Biochemist: The target is GldH, a gliding motility lipoprotein from Bacteroidota, and the binder is a 65-residue minibinder.

Target sequence: MYMKIWNTLGFIAFVAILFTSCDSGRVFDDNKTIVNDAWYFKNTVPFEVQVTDTNALYNIYVNVRINSDYKYSNIFMWLNTTNPEKKTDQRRIEIRLADEGGKWLGNGLGDIYDYQFPVFQKIKFPNSGFYRFELEQNMRDDTLMNVKAVGVRLEKAVE

Starting binder: MEFYTEEDADEVLARRGGRRTTVQILKERLDELAQQNPNVVRYFYFFNEDDEDELEALIEALAQQ

Here is the predicted structure of the unmutated complex.
């Protein structure tokens, strides 16, 4: 009887450890749906992220969800950031979505593909407070079709 | 499926009334140098257009490491 109890507790503890380690560094991870999968270039998508630990290292990602009707093999976007002191940073990013043969590189389920692109790795924030991140598309289409969602992830880096 | 180039993105940016600024380009250069040096602590820094000379000085200092 006691041996069965100990094995069960060991399994439960092991399973609990796995769940806690899956996303242990996450500070923020939010995505916003693009209405009708139609991303107008003036529709800047905002995210507010609180940073409290200026001594930690962080990773910053941009999330993109597309459907398989998206017509380009890549996407150019701007990541515009406003710090707590209202200073700004503007950074253009390119995410490769498909290879040369047209195979989607993202995590797929059905006709939907997810991407999480590292913009910064192992960086510190100089000031604590609320940071505003804004995403806007830089493709030739004034309204970029087949973009289902965009997002921002902030996590503490594993040293 | 179409591959979209950085030149295409620049043309679109210009059509919409914008451009890549010297400060944006210098920030990218600074990030490249910092990423190549594992002993450099990287910060998410915010420079405006008045900070171009400071950015150039930081780039020169980091490149001499």
């Amino acid at each position: 009887m006691y041996m069965k109890i100990w094995n069960t507790l060991g399994f439960i503890a092991f399973v609990a450890i796995l769940f806690t380690s899956c996303d242990s560094g996450r500070v923020f991870d939010d995505n916003k749906t693009i209405v009708n999968d139609a991303w107008y270039f003036k529709n800047t998508v905002p995210f507010e992220v609180q940073v409290t630990d200026t001594n930690a290292l962080y990773n910053i990602y941009v999330n993109v969800r597309i459907n398989s009707d998206y017509k380009y093999s890549n996407i150019f976007m701007w990541l515009n950031t406003t710090n707590p002191e209202k200073k700004t940073d503007q950074r253009r990013i390119e995410i490769r979505l498909a290879d040369e043969g047209g195979k989607w590189l993202g995590n797929g389920l059905g006709d939907i593909y997810d991407y999480q692109f590292p913009v910064f790795q192992k960086i510190k924030f100089p000031n604590s407070g609320f940071y505003r991140f804004e995403l806007e598309q830089n493709m030739r289409d004034d309204t970029l079709m087949n973009v289902k969602a965009v997002g921002v992830r902030l996590e503490k880096a594993v040293e | 499926m179409e591959f979209y180039t950085e030149e295409d993105a620049d043309e679109v940016l210009a059509r919409r009334g914008g451009r890549r600024t010297t400060v944006q380009i210098l920030k990218e250069r600074l990030d490249e140098l910092a990423q190549q040096n594992p002993n450099v602590v990287r910060y998410f820094y915010f420079f405006n257009e008045d900070d171009e000379d400071e950015l150039e000085a930081l780039i020169e200092a980091l490149a001499q490491q």

What is the site like?

Structural biologist: It spans strands and neighbouring loops, mixing aromatic and aliphatic side chains with charged ones. Every structure and effect here comes from comparing computed models, with nothing measured.

Biochemist: How does the first round, Q35R/Y43A, change binding?

Structural biologist: It boosts predicted binding, so this becomes the parent sequence, the one we build on. In the binder's second helix, Gln35 has no steady partner, whereas Arg35 lies against target Phe117 and hydrogen-bonds to the Val119 backbone. In the binder's following loop, Ala43 gives up the tyrosine's contacts with target Lys124 and Pro126. Arginine's reach may help, but the edits come together.

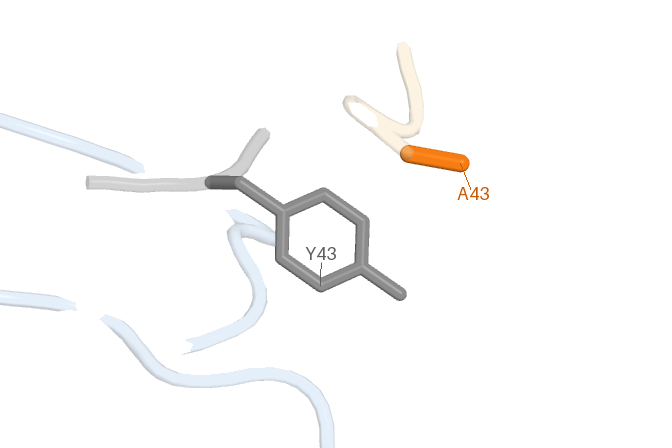
Y43A, with the old binder laid onto the new pose, the old side chain gray and the new orange; no target residue, otherwise blue, is close enough to draw. Only one of the repeated predictions is pictured each time, with dashes for its possible hydrogen bonds; the text follows the consensus of the predictions, so the two can differ.

Biochemist: Imagine the parent sequence with Q24D/E28N/F44L. How does its affinity compare?

Structural biologist: Predicted affinity is higher, and all three edits stay. In the second helix, Asp24 keeps the contact with target Trp78 and the hydrogen bond to Gln90, and now also rests against Gln90. Binder Asn28 preserves a hydrogen bond to the target's Arg92 backbone. Loop residue 44 leaves target Ile123 and only grazes Lys124. These small changes don't clearly explain the gain.

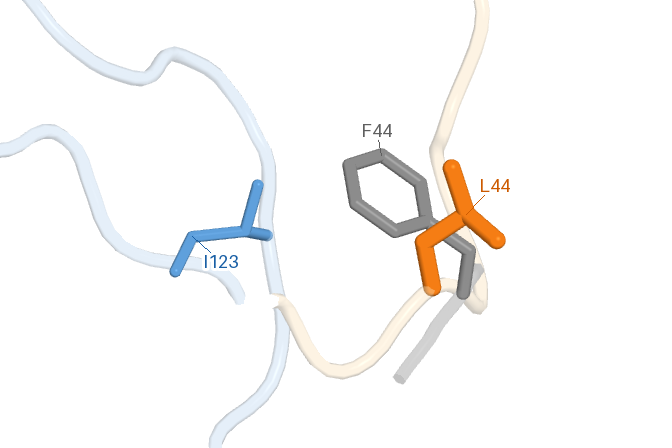
F44L beside target Ile123.

Biochemist: What happens to predicted affinity with R16G/Y45F/F47Q?

Structural biologist: It falls sharply, so the parent sequence stands. In the first helix, Arg16 touches target Phe41, hydrogen-bonds to the Met139 and Asp141 backbones and pairs with Asp142; glycine loses all of this. Binder Gln47 abandons the patch around target Thr81, Pro126 and Tyr131, and binder Phe45 moves in. The whole pose shifts, making blame hard to assign.

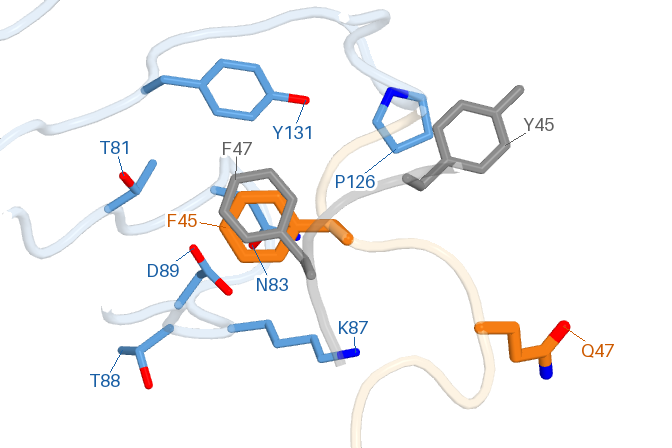
Y45F/F47Q near target Thr81, Pro126 and Tyr131, with the old binder laid onto the new pose.

Biochemist: What does E6S/R42W do to binding?

Structural biologist: It leaves modelled binding about as is, and isn't kept. In the first helix, Ser6 trades contact with target Phe76, and an acidic neighbour in Glu94, for a hydrogen bond to Arg92. In the binder's loop, Trp42 still touches target Ile123 and adds backbone hydrogen bonds with Lys122 and Lys124.

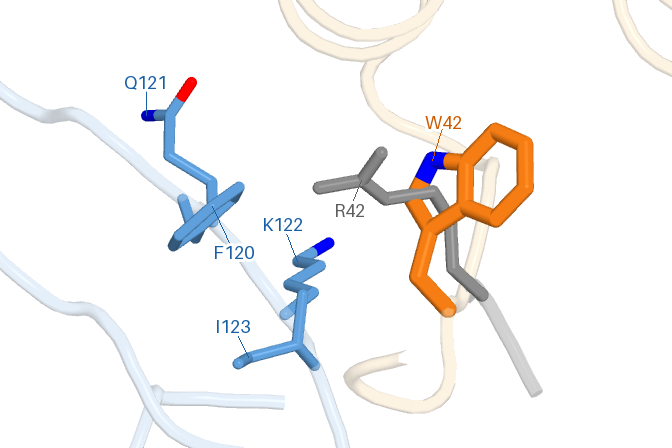
R42W with target Phe120, Gln121, Lys122 and Ile123.

Biochemist: How would a version carrying V12E/R16I/N48D compare?

Structural biologist: Its predicted affinity is comparable, so the parent sequence stays. Binder Glu12 keeps valine's contacts with target Met139 and Arg140 but sits near acidic Asp142. Binder Ile16 retains target Phe41 while losing arginine's polar bonds, and loop residue 48 loses a faint touch on target Lys87. Arg16 is apparently replaceable in this combination.

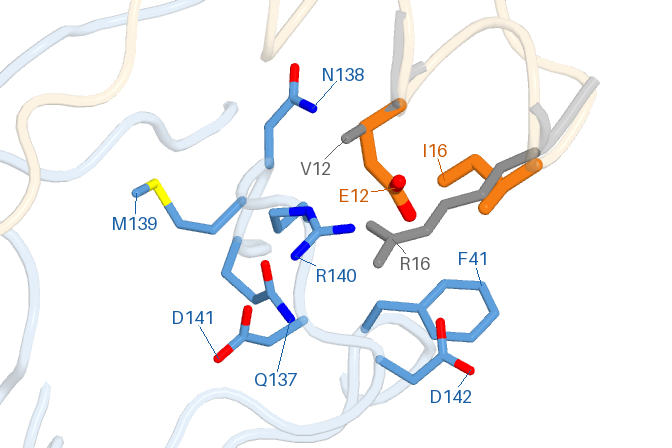
V12E/R16I among target Phe41, Met139, Arg140 and Asp142.

Biochemist: Describe the change in predicted affinity from R16Y/F46M.

Structural biologist: It drops steeply, and the pair is discarded. Binder Tyr16 still meets target Phe41, but a hydrogen bond to Asp142 replaces the salt bridge and the bonds to the backbone. In the binder's loop, Phe46 nestles against target Thr81, Phe120, Ile123 and Phe125, whereas methionine reaches only Thr81 and Asp89. Lost charge pairing and lost hydrophobic contact could both matter.

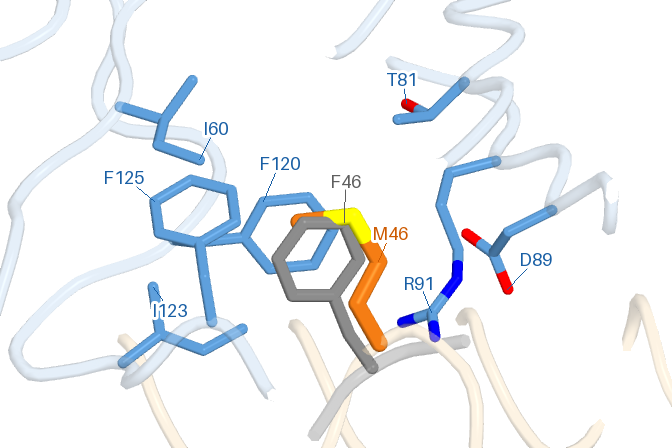
F46M near target Thr81, Asp89, Phe120, Ile123 and Phe125.

Biochemist: How does M1L/F47Y affect binding?

Structural biologist: Computed binding is roughly unchanged, and neither edit is adopted. At the binder's N-terminus, leucine covers much the same surface as methionine, including target Tyr72 and Trp104, so either flexible hydrophobic residue seems to fit. Binder Tyr47 gives up phenylalanine's broad patch and just brushes target Thr88 and Asp89, at no evident net cost.

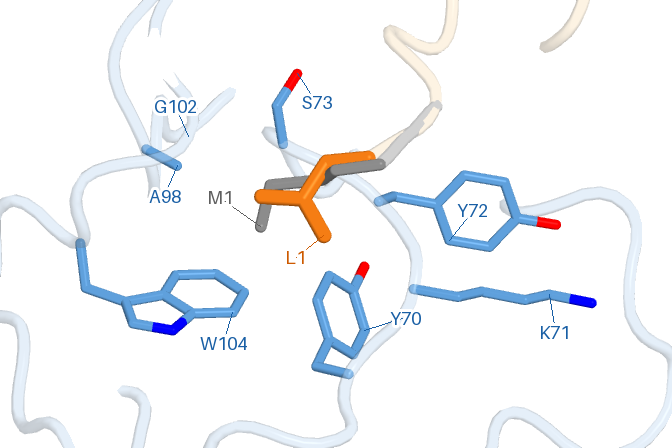
M1L beside target Lys71, Tyr72, Ser73 and Trp104.

Biochemist: Suppose the only difference is F3D/N48D. Where does affinity stand?

Structural biologist: Higher in the prediction, making this the new parent sequence. Binder Phe3 lies on target Asn74 and Arg96; Asp3 instead hydrogen-bonds through its backbone to target Arg140. Nearby, binder Glu2 gains a salt bridge to target Lys71, and binder Tyr4 engages target Asn138. Binder residue 48 skims target Lys87 either way. A better seated N-terminal loop is plausible, though neither edit is tested alone.

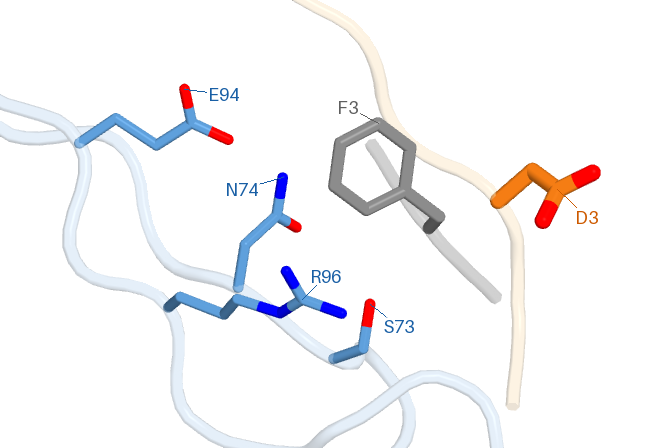
F3D with target Ser73, Asn74, Glu94 and Arg96.

Biochemist: How does predicted affinity respond to G18E/R20Y?

Structural biologist: It falls a long way, so these are dropped. Both sit in the loop after the first helix. Binder Gly18 has no steady contact, while Glu18 brings negative charge near target Glu136. Binder Tyr20 keeps arginine's contacts with target Trp78 and Arg92. Charge repulsion, or losing glycine's backbone freedom, may be responsible.

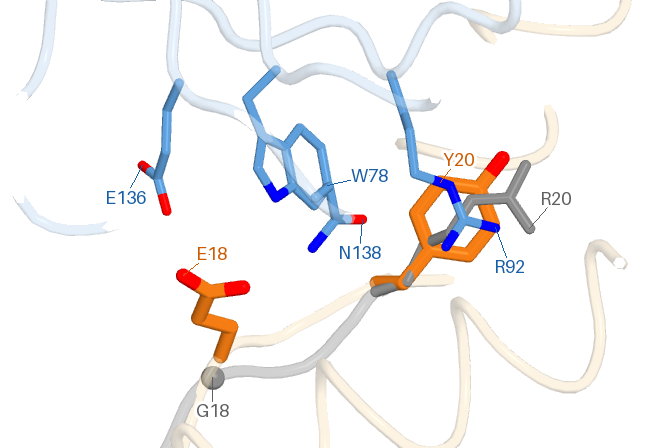
G18E/R20Y near target Trp78, Arg92, Glu136 and Asn138.

Biochemist: Explain what E6D/D8E/D24E does to binding.

Structural biologist: It erodes predicted binding and isn't carried forward. Binder Asp6 gains a salt bridge to target Arg92 but approaches Glu94, and binder Glu8 keeps the bridge to target Arg140. Binder Glu24 still touches target Trp78 but loses Gln90. Every charge is conserved, so side-chain length presumably matters.

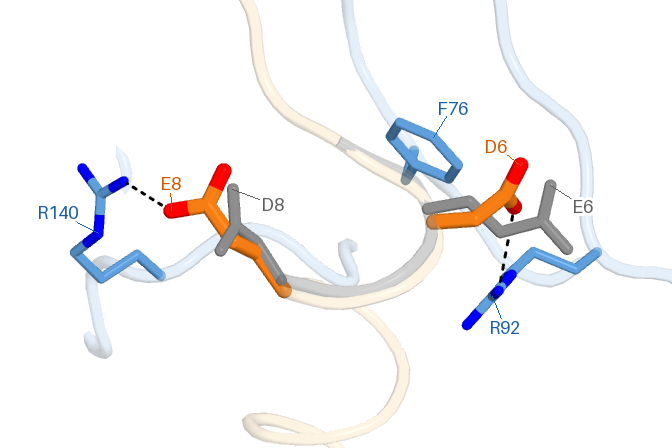
E6D/D8E with target Phe76, Arg92 and Arg140.

Biochemist: Picture the parent sequence with E6Q/G18E. How does it compare?

Structural biologist: Its expected affinity is far lower, and it is set aside. Binder Gln6 touches target Phe76 just as glutamate does, while binder Glu18 again sits near target Glu136. Two large losses sharing G18E cast suspicion on that edit without isolating it.

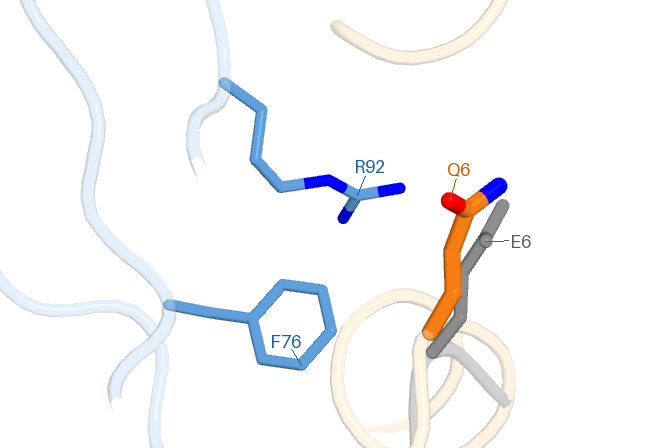
E6Q beside target Phe76 and Arg92.

Biochemist: What is the change in predicted affinity with A9M/D24E?

Structural biologist: A large fall, so the parent sequence remains. In the first helix, Ala9 sits against target Phe76, its backbone hydrogen-bonded to Asn138. Methionine touches more, including target Trp78 and Arg92, but loses that bond, perhaps because its bulk displaces the helix. Binder Glu24 again loses target Gln90, though it now pairs with Arg92.

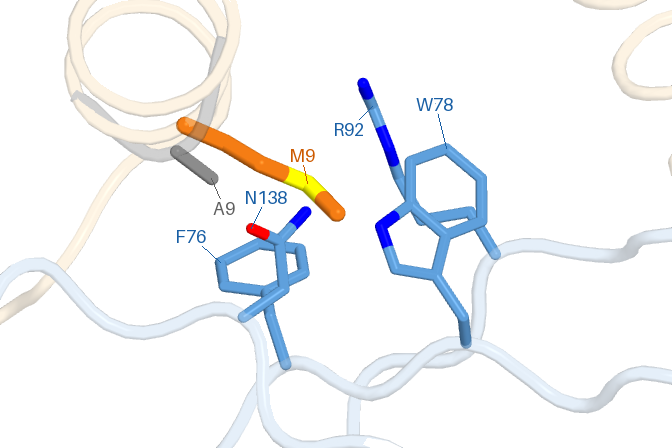
A9M among target Phe76, Trp78, Arg92 and Asn138.

Biochemist: How does E6Y/A9Y/R20D alter binding?

Structural biologist: It greatly weakens modelled binding and isn't kept. Binder Tyr6 stays on target Phe76, while binder Tyr9, like methionine, loses the backbone bond to target Asn138. Binder Asp20 forms a salt bridge with target Arg92 but gives up Trp78. Crowding at position 9 again seems plausible, and the new charge pair doesn't rescue the combination.

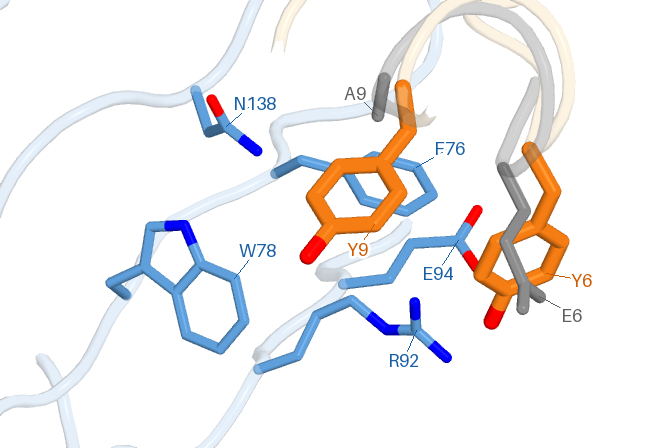
E6Y/A9Y near target Phe76, Trp78, Arg92 and Asn138.

Biochemist: And if a version differs only by R15K/R42H?

Structural biologist: Predicted affinity is comparable, so the parent sequence is unchanged. Lys15, in the first helix, loses only a glancing contact with target Arg140. Binder His42 keeps the backbone pairing with target Lys124, extends it to Lys122 and touches Ile123. Arginine, tryptophan and histidine can all pair through the backbone, which may explain the tolerance.

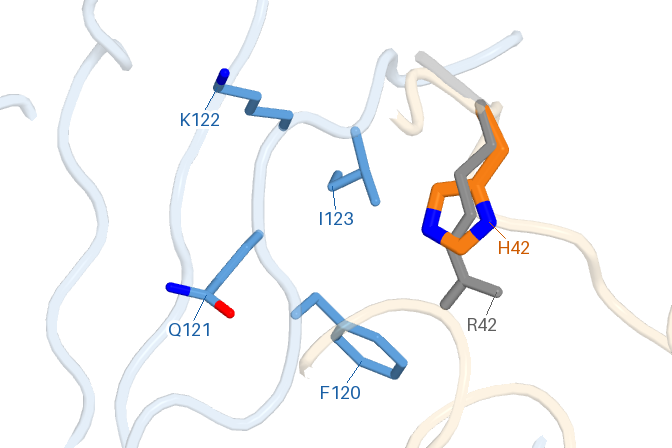
R42H with target Phe120, Gln121, Lys122 and Ile123.

Biochemist: Describe predicted affinity after N28Y/F47Y/Q64A.

Structural biologist: It rises, and these edits join the parent sequence. Binder Tyr28 exchanges asparagine's hydrogen bond to the target's Arg92 backbone for packing against Arg92 and Ile93, whose aliphatic parts may suit a ring. Binder Tyr47 loses a backbone bond to target Asp89 and makes only light contact. Position 64, in the third helix, has no steady contact before or after. The edits share the credit.

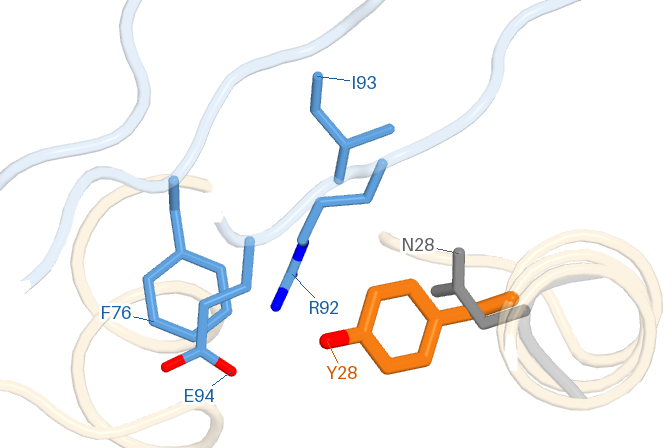
N28Y beside target Phe76, Arg92, Ile93 and Glu94.

Biochemist: What effect does V12Y/R16E have on binding?

Structural biologist: It erodes predicted binding severely, and the pair is dropped. Binder Tyr12 adds target Phe41 to valine's contacts. Binder Glu16 also touches Phe41, but loses the bonds to target Met139, Asp141 and Asp142. An acid probably suits this acidic loop poorly, although tyrosine's bulk may contribute.

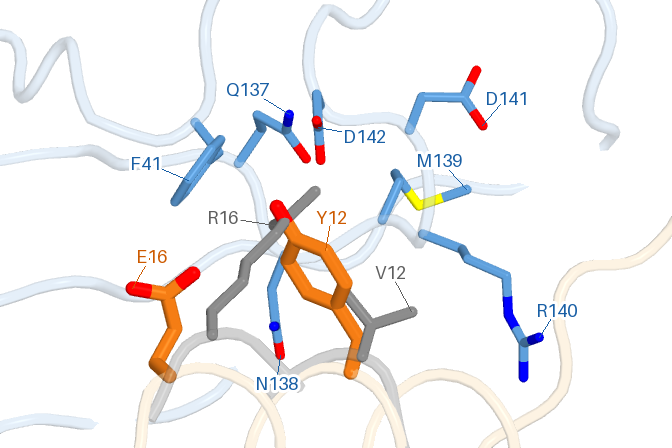
V12Y/R16E among target Phe41, Met139, Asp141 and Asp142.

Biochemist: Which design comes out best overall?

Structural biologist: The one carrying F3D/Q24D/E28Y/Q35R/Y43A/F44L/F47Y/N48D/Q64A relative to the start. Its predicted binding is far better, and its interface is modelled with confidence.

Final binder: MEDYTEEDADEVLARRGGRRTTVDILKYRLDELARQNPNVVRALYFYDEDDEDELEALIEALAAQ

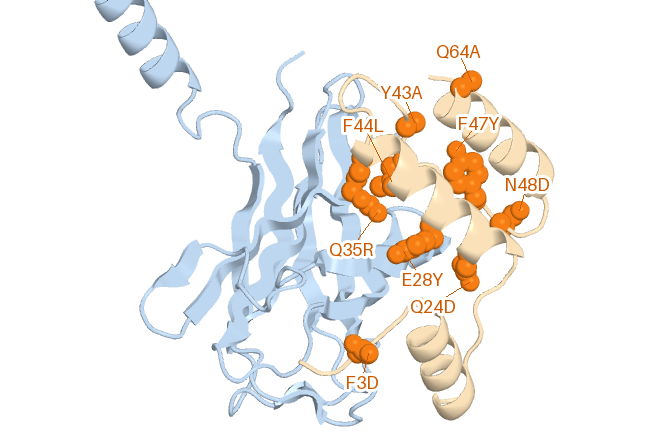
The final complex, with the target pale blue, the binder pale orange and side chains that differ from the start as orange spheres.

Biochemist: So what does this target want from a binder?

Structural biologist: The predictions favor a hydrophobic residue 1 against target Trp104, and the best design retains Tyr4 against target Tyr72, Phe76 and Met139. Binder acids at 2, 8, 10 and 31 meet the target's basic residues. Along the first helix, the models favor a small Ala9 and Arg16 facing the target's acidic loop, though isoleucine at 16 passes in one combination.

In the second helix, they favor a short Asp24 by target Gln90, Tyr28 on target Ile93 and Arg35 reaching target Phe117. The following binder loop pairs its backbone with target Lys122 and Lys124, tolerates several side chains at 42, and supplies hydrophobic contact through Leu44 and Phe46.

The predictions argue against bulk at binder position 9, glutamate at 18 or 24, and glycine, tyrosine or glutamate at 16. Each preference is an inference, since every round combines edits.